The target was RNA polymerase sigma factor 70 region 4 type 2 domain-containing protein.

Target sequence: MLLDLLDRLPEERREAFVLTQLLGLPYTEAAALGDCPVGTVRSRVARARMTLTALIADAEEVVRPYE

Starting antibody Fv, numbered sequentially along each chain: VH: EVQLQQSGAELVRAGSSVKMSCKASGYTFTSSIMNWVKQRPGQGLEWIGYIYPKVGYTKYNEKFKGKTTLTVDKSSSTAYMQLRSLTSEDSAVYFCARQRLTETPGKLDYWGQGTTLTVSS VL: DIQMTQTTSSLSASLGDRVTISCRASQDIDDNLNWYQQKPDGTVSLLIYYASNLKSGVPSRFSGSGSGTDYSLTISNLEQEDIATYFCQQYKKLPRTFGGGTKLEIK

Computed backbone of the complex, before any changes:
Amino acid sequence: MLLDLLDRLPEERREAFVLTQLLGLPYTEAAALGDCPVGTVRSRVARARMTLTALIADAEEVVRPYE
Amino acid sequence: EVQLQQSGAELVRAGSSVKMSCKASGYTFTSSIMNWVKQRPGQGLEWIGYIYPKVGYTKYNEKFKGKTTLTVDKSSSTAYMQLRSLTSEDSAVYFCARQRLTETPGKLDYWGQGTTLTVSS
Amino acid sequence: DIQMTQTTSSLSASLGDRVTISCRASQDIDDNLNWYQQKPDGTVSLLIYYASNLKSGVPSRFSGSGSGTDYSLTISNLEQEDIATYFCQQYKKLPRTFGGGTKLEIK
Repeated sequence: MLLDLLDRLPEERREAFVLTQLLGLPYTEAAALGDCPVGTVRSRVARARMTLTALIADAEEVVRPYE
Repeated sequence: EVQLQQSGAELVRAGSSVKMSCKASGYTFTSSIMNWVKQRPGQGLEWIGYIYPKVGYTKYNEKFKGKTTLTVDKSSSTAYMQLRSLTSEDSAVYFCARQRLTETPGKLDYWGQGTTLTVSS
Repeated sequence: DIQMTQTTSSLSASLGDRVTISCRASQDIDDNLNWYQQKPDGTVSLLIYYASNLKSGVPSRFSGSGSGTDYSLTISNLEQEDIATYFCQQYKKLPRTFGGGTKLEIK
């Protein structure tokens, strides 16, 4: 489940991802909520996307044992 | 004029819960973050957490997780804080304070008058 | 958590004096520091943000200075209305934390 995968992220990356990607907030608002510069929000979201993409791929591999 | 009007003083028994309010006026409620701060007599201020009314997102100081629940009613421009399992350590003045979303974080530019909570055994 | 220390808990001064209130952070906070005033009736107001910026409407006799871990609030030409408790607050890192306050009294 996506919620389980989000729990594997460092808290700050999870927060930035949830605020911008799930709640749809502008990066400037997410920055204010996270007490950080906007550039930090961008890097956190980018790193969160990379990690989640890898975790989703690994989960799909487990479901397909002969692949 | 930005104003934050908080609910009146509360006297409650230990073990119970209380819910206090903070009514905002003079600005667009959903465009700012609402913070809550605790002040015990003769002690400093403690940041409890915040809520962003636009989407209901909350962030808590770990010390207050499990103790507090922050909510809003957008239609009445009112923020609420519920405290549960009250003990004498919860006796304090509680403030709501506004944080503008478009500025650097942490700046609490307008404060409510405070709500005094007294917890009796 | 970043600890904020105001070593002077109470301070007495005369009208017209220059007063300096100190605040120290347990680590570098890069000027992410605010000053608040709490009047005797309990009313809290923001005075200074980002270490040295005066909030609109605050008298110019208030000023903030410092950097890194050491910050100060200076009140020049002290007035009766300045009787209050003054708190510093950092916002470099969550949770936001406050100093213990410095109570200013007029002799």

All structures here are computed models, and every binding outcome is a prediction drawn from them rather than a measurement.

The first mutant combined VH Y52→G and E103→Y, and was predicted to bind far more weakly than the starting design. VH Y52, in CDR-H2, had rested against target L25 and L33 and hydrogen-bonded to target E29, while VH E103, in CDR-H3, had no steady partner. The mutant could not be placed reliably on the target. Glycine has no side chain to cover those leucines, a plausible cause, though the two mutations were not separated.

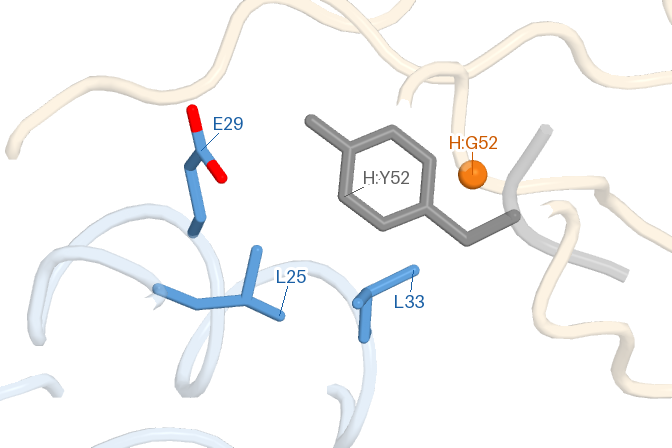
VH Y52→G beside target L25, E29 and L33, with the old side chain in gray, the new in orange and the target in blue. These views use one predicted model apiece and draw its polar contacts as dashes; a bond that most other predictions lack is treated as absent in the text.

VH Y52→N, Y57→R, L101→H and E103→M together ranked far lower than the start, with no dependable binding geometry. VH Y57, also in CDR-H2, had hydrogen-bonded to target E15 and lain against E15, L19 and L23. VH L101, in CDR-H3, had leaned on target E29. Exchanging both tyrosines for more polar residues probably left the target's leucines poorly covered.

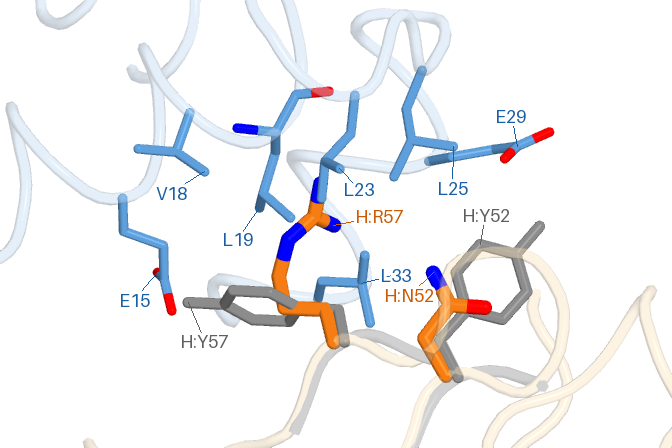
VH Y57→R and Y52→N laid onto the earlier design's pose, near target E15, L19, L23, L25, E29 and L33.

The single mutation VL Y91→D was expected to reduce affinity. This CDR-L3 tyrosine had only grazed target D35, yet the mutant's pose became uncertain. A carboxylate near that aspartate may have been repelled, or the ring may have been supporting the neighboring loops.

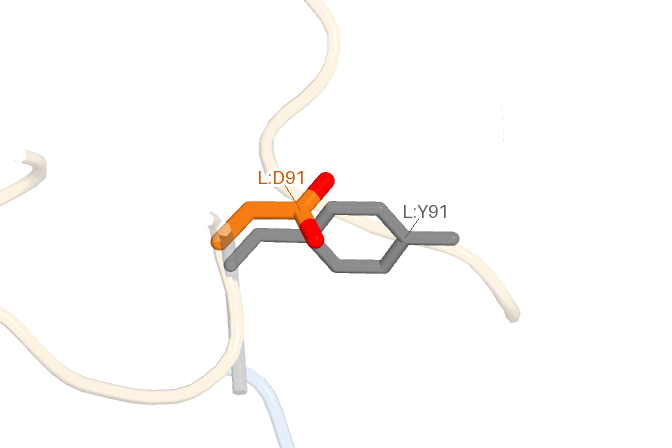
VL Y91→D, with no target residue close enough to be drawn.

With VH Y50→F, Y57→E, L101→S and P105→Q, the modelled interaction got much weaker, and no convincing complex emerged. VH Y50 had pressed against target L33 and hydrogen-bonded to its backbone, a bond phenylalanine cannot make. Glutamate at VH 57 would have faced the like charge of target E15. The CDR-H3 mutations put polar side chains where VH L101 and P105 had met target E29 and A32. Any of these could have contributed.

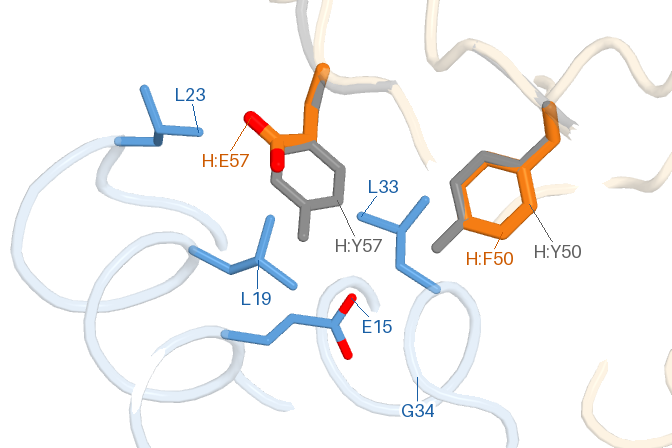
VH Y57→E and Y50→F laid onto the earlier design's pose, near target E15, L19, L23, L33 and G34.

A mutant carrying VH Y52→T, L101→Y, P105→L and G106→Y was predicted to bind far more weakly, and its position on the target was unresolved. Threonine offered less surface to target L25 and L33 than the ring had. CDR-H3 meanwhile gained bulk, including at VH G106, which had just brushed target D35, so crowding or an altered loop shape was also possible.

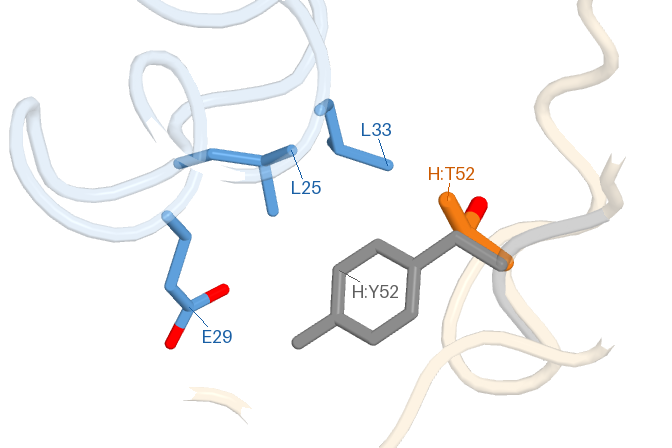
VH Y52→T laid onto the earlier design's pose, near target L25, E29 and L33.

The pair VH V55→W and Q99→T was expected to hurt greatly. VH V55, in CDR-H2, had nestled against target L23 and L25, and VH Q99, in CDR-H3, had lain at the fringe of target A32 and D35. No trustworthy pose remained. Tryptophan may have been too large for the valine's space, although the shorter residue at VH 99 could also have mattered.

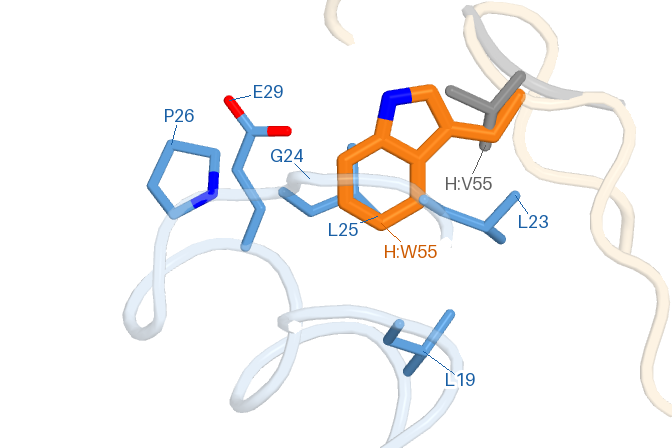
VH V55→W laid onto the earlier design's pose, near target L19, L23, G24, L25, P26 and E29.

VL L94→F, alone, was predicted to bind far more tightly than the start and became the running best. The CDR-L3 leucine had touched only target D35, whereas phenylalanine covered G34 as well. Glycine leaves its backbone exposed, and a flat ring probably suited that surface. VH P105 moved off target A32 and now lay against D35.

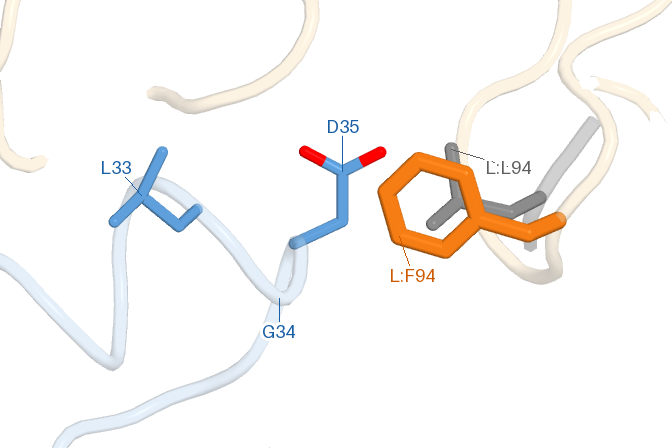
VL L94→F beside target L33, G34 and D35.

On that background, VH K54→R, V55→L and P105→G with the reversion VL F94→L ranked far lower, leaving no credible pose. In CDR-H2, VH K54 had formed a salt bridge with target E29 and, like VH V55, touched target L25. The reversion removed the ring over target G34, which likely explained some of the loss. Glycine at VH 105 may also have loosened the loop beside target D35.

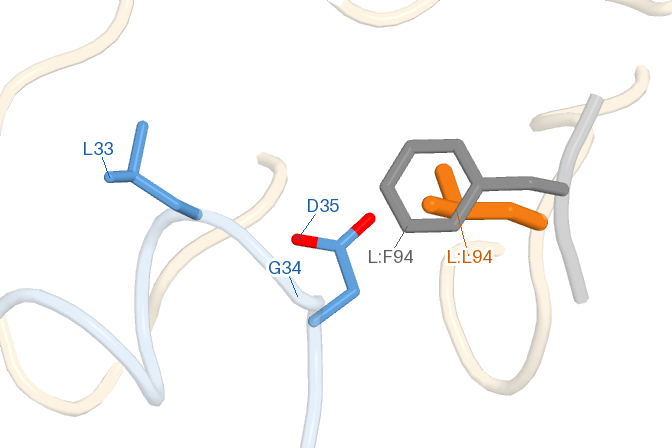
VL F94→L beside target L33, G34 and D35.

VH V55→N was expected to reduce affinity relative to the running best. Valine had sat against target L25, but asparagine only skimmed L23 and L25, and VH Y57 lost its contact with target L23. A polar amide appeared to be a poor match for this leucine patch.

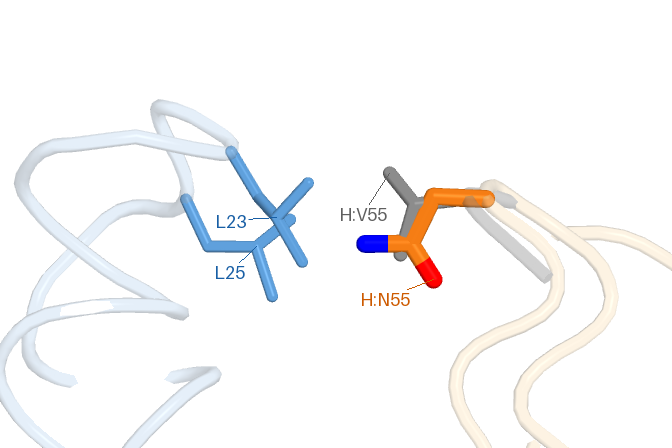
VH V55→N beside target L23 and L25.

The modelled interaction got stronger with VH R100→P and L101→R, and both were carried into the new running best. Arginine at VH 101 kept the leucine's contact with target E29 and added a salt bridge to it. VH 100 had no steady target contact before or after, though proline could have stiffened CDR-H3. Neither mutation could be credited alone.

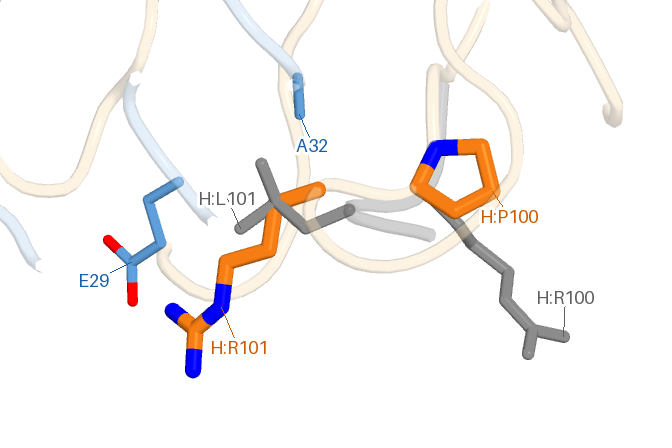
VH L101→R and R100→P near target E29 and A32.

VH S32→A with Y52→F was predicted to bind more weakly than the running best. Phenylalanine still covered target L25 and L33 and touched E29, but lacked the hydroxyl that had hydrogen-bonded to E29. VH 32, in CDR-H1, made no lasting target contact in either form. The missing bond was a possible cost in this background.

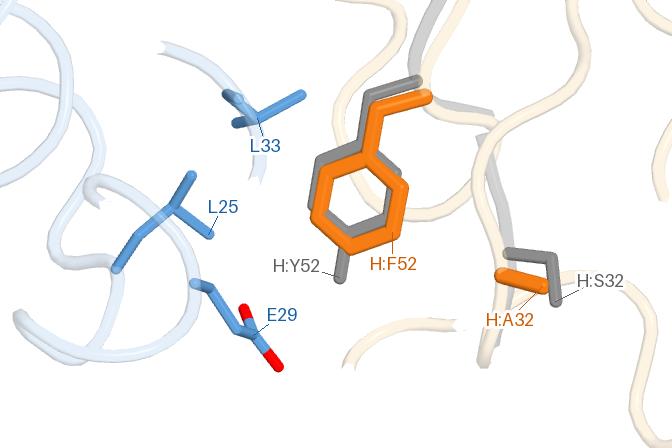
VH Y52→F and S32→A near target L25, E29 and L33.

Combining VH Y52→W and K59→Y was expected to reduce affinity sharply, and the complex could not be modelled with confidence. VH K59, in CDR-H2, had formed salt bridges with target E11 and E15, which neutral tyrosine could not replace. The larger ring at VH 52 may also have fitted badly between target L25 and L33.

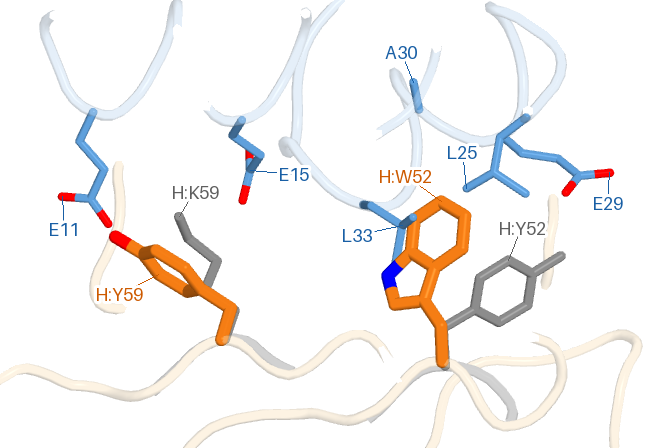
VH Y52→W and K59→Y laid onto the earlier design's pose, near target E11, E15, L25, E29, A30 and L33.

VH S32→A and Y52→F returned alongside VH R101→V and VL K55→Y, and this mutant ranked higher, becoming the running best with all four mutations. VH F52 again traded the hydrogen bond to target E29 for nonpolar contact. VH V101 gave up the salt bridge but touched both target E29 and A32. VH Y57 shifted from target L23 to L33, and VH K59 lost its pairing with target E11. Neither VH 32 nor VL 55, in CDR-L2, engaged the target steadily.

Because the first two mutations had ranked lower by themselves, the turnaround depended on VH R101→V, VL K55→Y or both. A compact valine may have fitted the target helix well, but the contacts did not fully explain the gain.

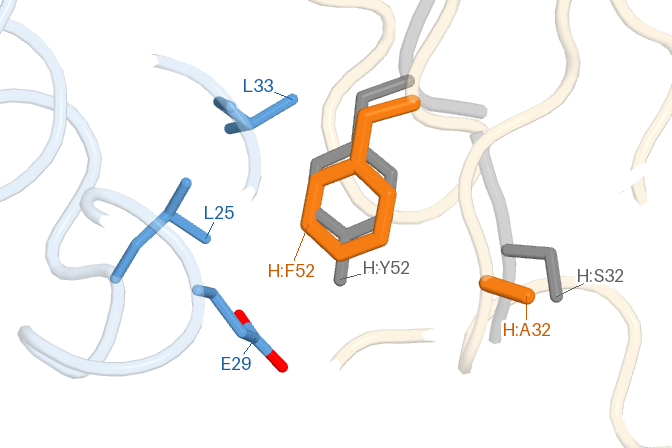
VH Y52→F and S32→A beside target L25, E29 and L33.

A mutant with VH F52→L, K54→Y, Y57→F and V101→L was predicted to bind much more weakly than the running best and had no well-defined pose. It removed the ring between target L25 and L33, the lysine paired with target E29 and the hydroxyl bonded to target E15, while enlarging the residue beside target A32. Nonpolar surface alone did not seem to make up for those features.

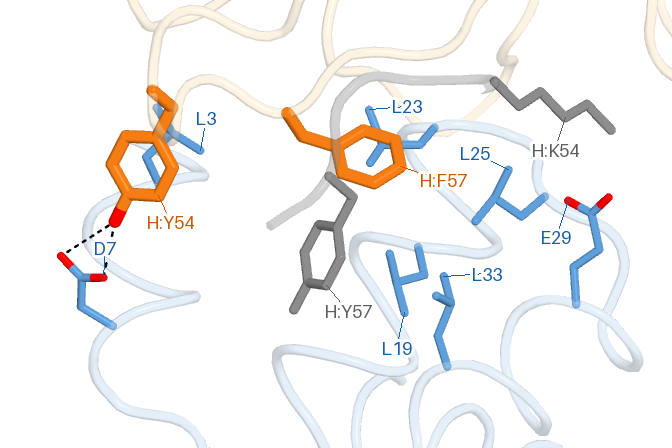
VH Y57→F and K54→Y, with target L3, D7, L19, L23, L25, E29 and L33.

VH S31→D with E103→G was expected to leave affinity about unchanged, so the running best stood. Neither position, in CDR-H1 and CDR-H3 respectively, held a steady target contact before or after. VH Y57 slipped off target L33 with little apparent consequence.

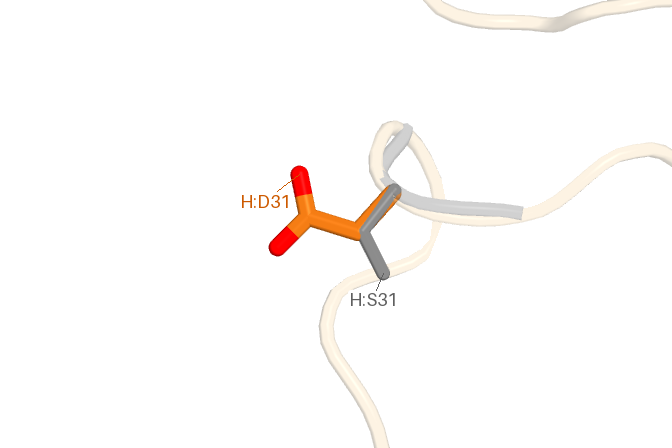
VH S31→D, with no target residue near enough to be drawn.

The overall best design carried VH S32→A, Y52→F, R100→P and L101→V with VL K55→Y and L94→F. It had a confidently modelled interface and was predicted to bind far more tightly than the start.

Final sequences: VH: EVQLQQSGAELVRAGSSVKMSCKASGYTFTSAIMNWVKQRPGQGLEWIGYIFPKVGYTKYNEKFKGKTTLTVDKSSSTAYMQLRSLTSEDSAVYFCARQPVTETPGKLDYWGQGTTLTVSS VL: DIQMTQTTSSLSASLGDRVTISCRASQDIDDNLNWYQQKPDGTVSLLIYYASNLYSGVPSRFSGSGSGTDYSLTISNLEQEDIATYFCQQYKKFPRTFGGGTKLEIK

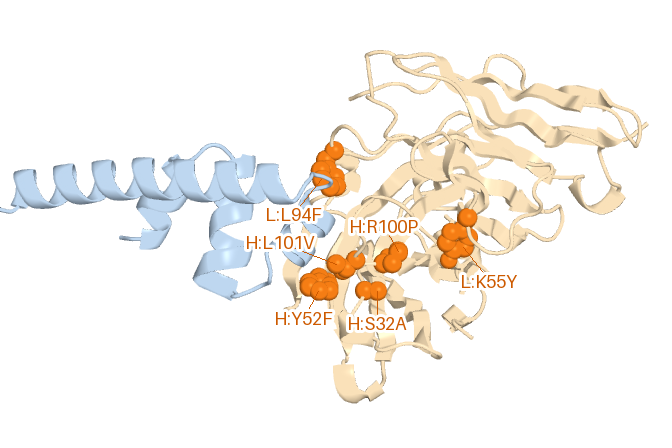
The whole final complex, with the target in pale blue, the binder in pale orange and side chains that differ from the start as orange spheres.

The predictions favored a binder that covered the target's leucines and answered the acids around them. At target L19, L25 and L33, that meant VH I33, Y50, V55 and Y57 with a tyrosine or phenylalanine at VH 52. VH Y50 and Y57 also supplied hydrogen bonds to the target L33 backbone and E15, while VH K54 and K59 paired with target E29 and E15. At VH 101, valine against target E29 and A32 served without a salt bridge, and VH Q99 bonded to the A32 backbone.

The clearest single gain came from phenylalanine at VL 94, over target G34 and D35. That aspartate was further held by a salt bridge from VL R96, a backbone hydrogen bond from VH G106, and contact with VH P105 and VL Y91. Single mutations argued against an acid at VL 91 and a polar amide at VH 55. With less certainty, since they came in combinations, the predictions also disfavored nonaromatic residues or tryptophan at VH 52, extra bulk at VH 55, and losing the CDR-H2 lysines or the hydroxyls of VH Y50 and Y57.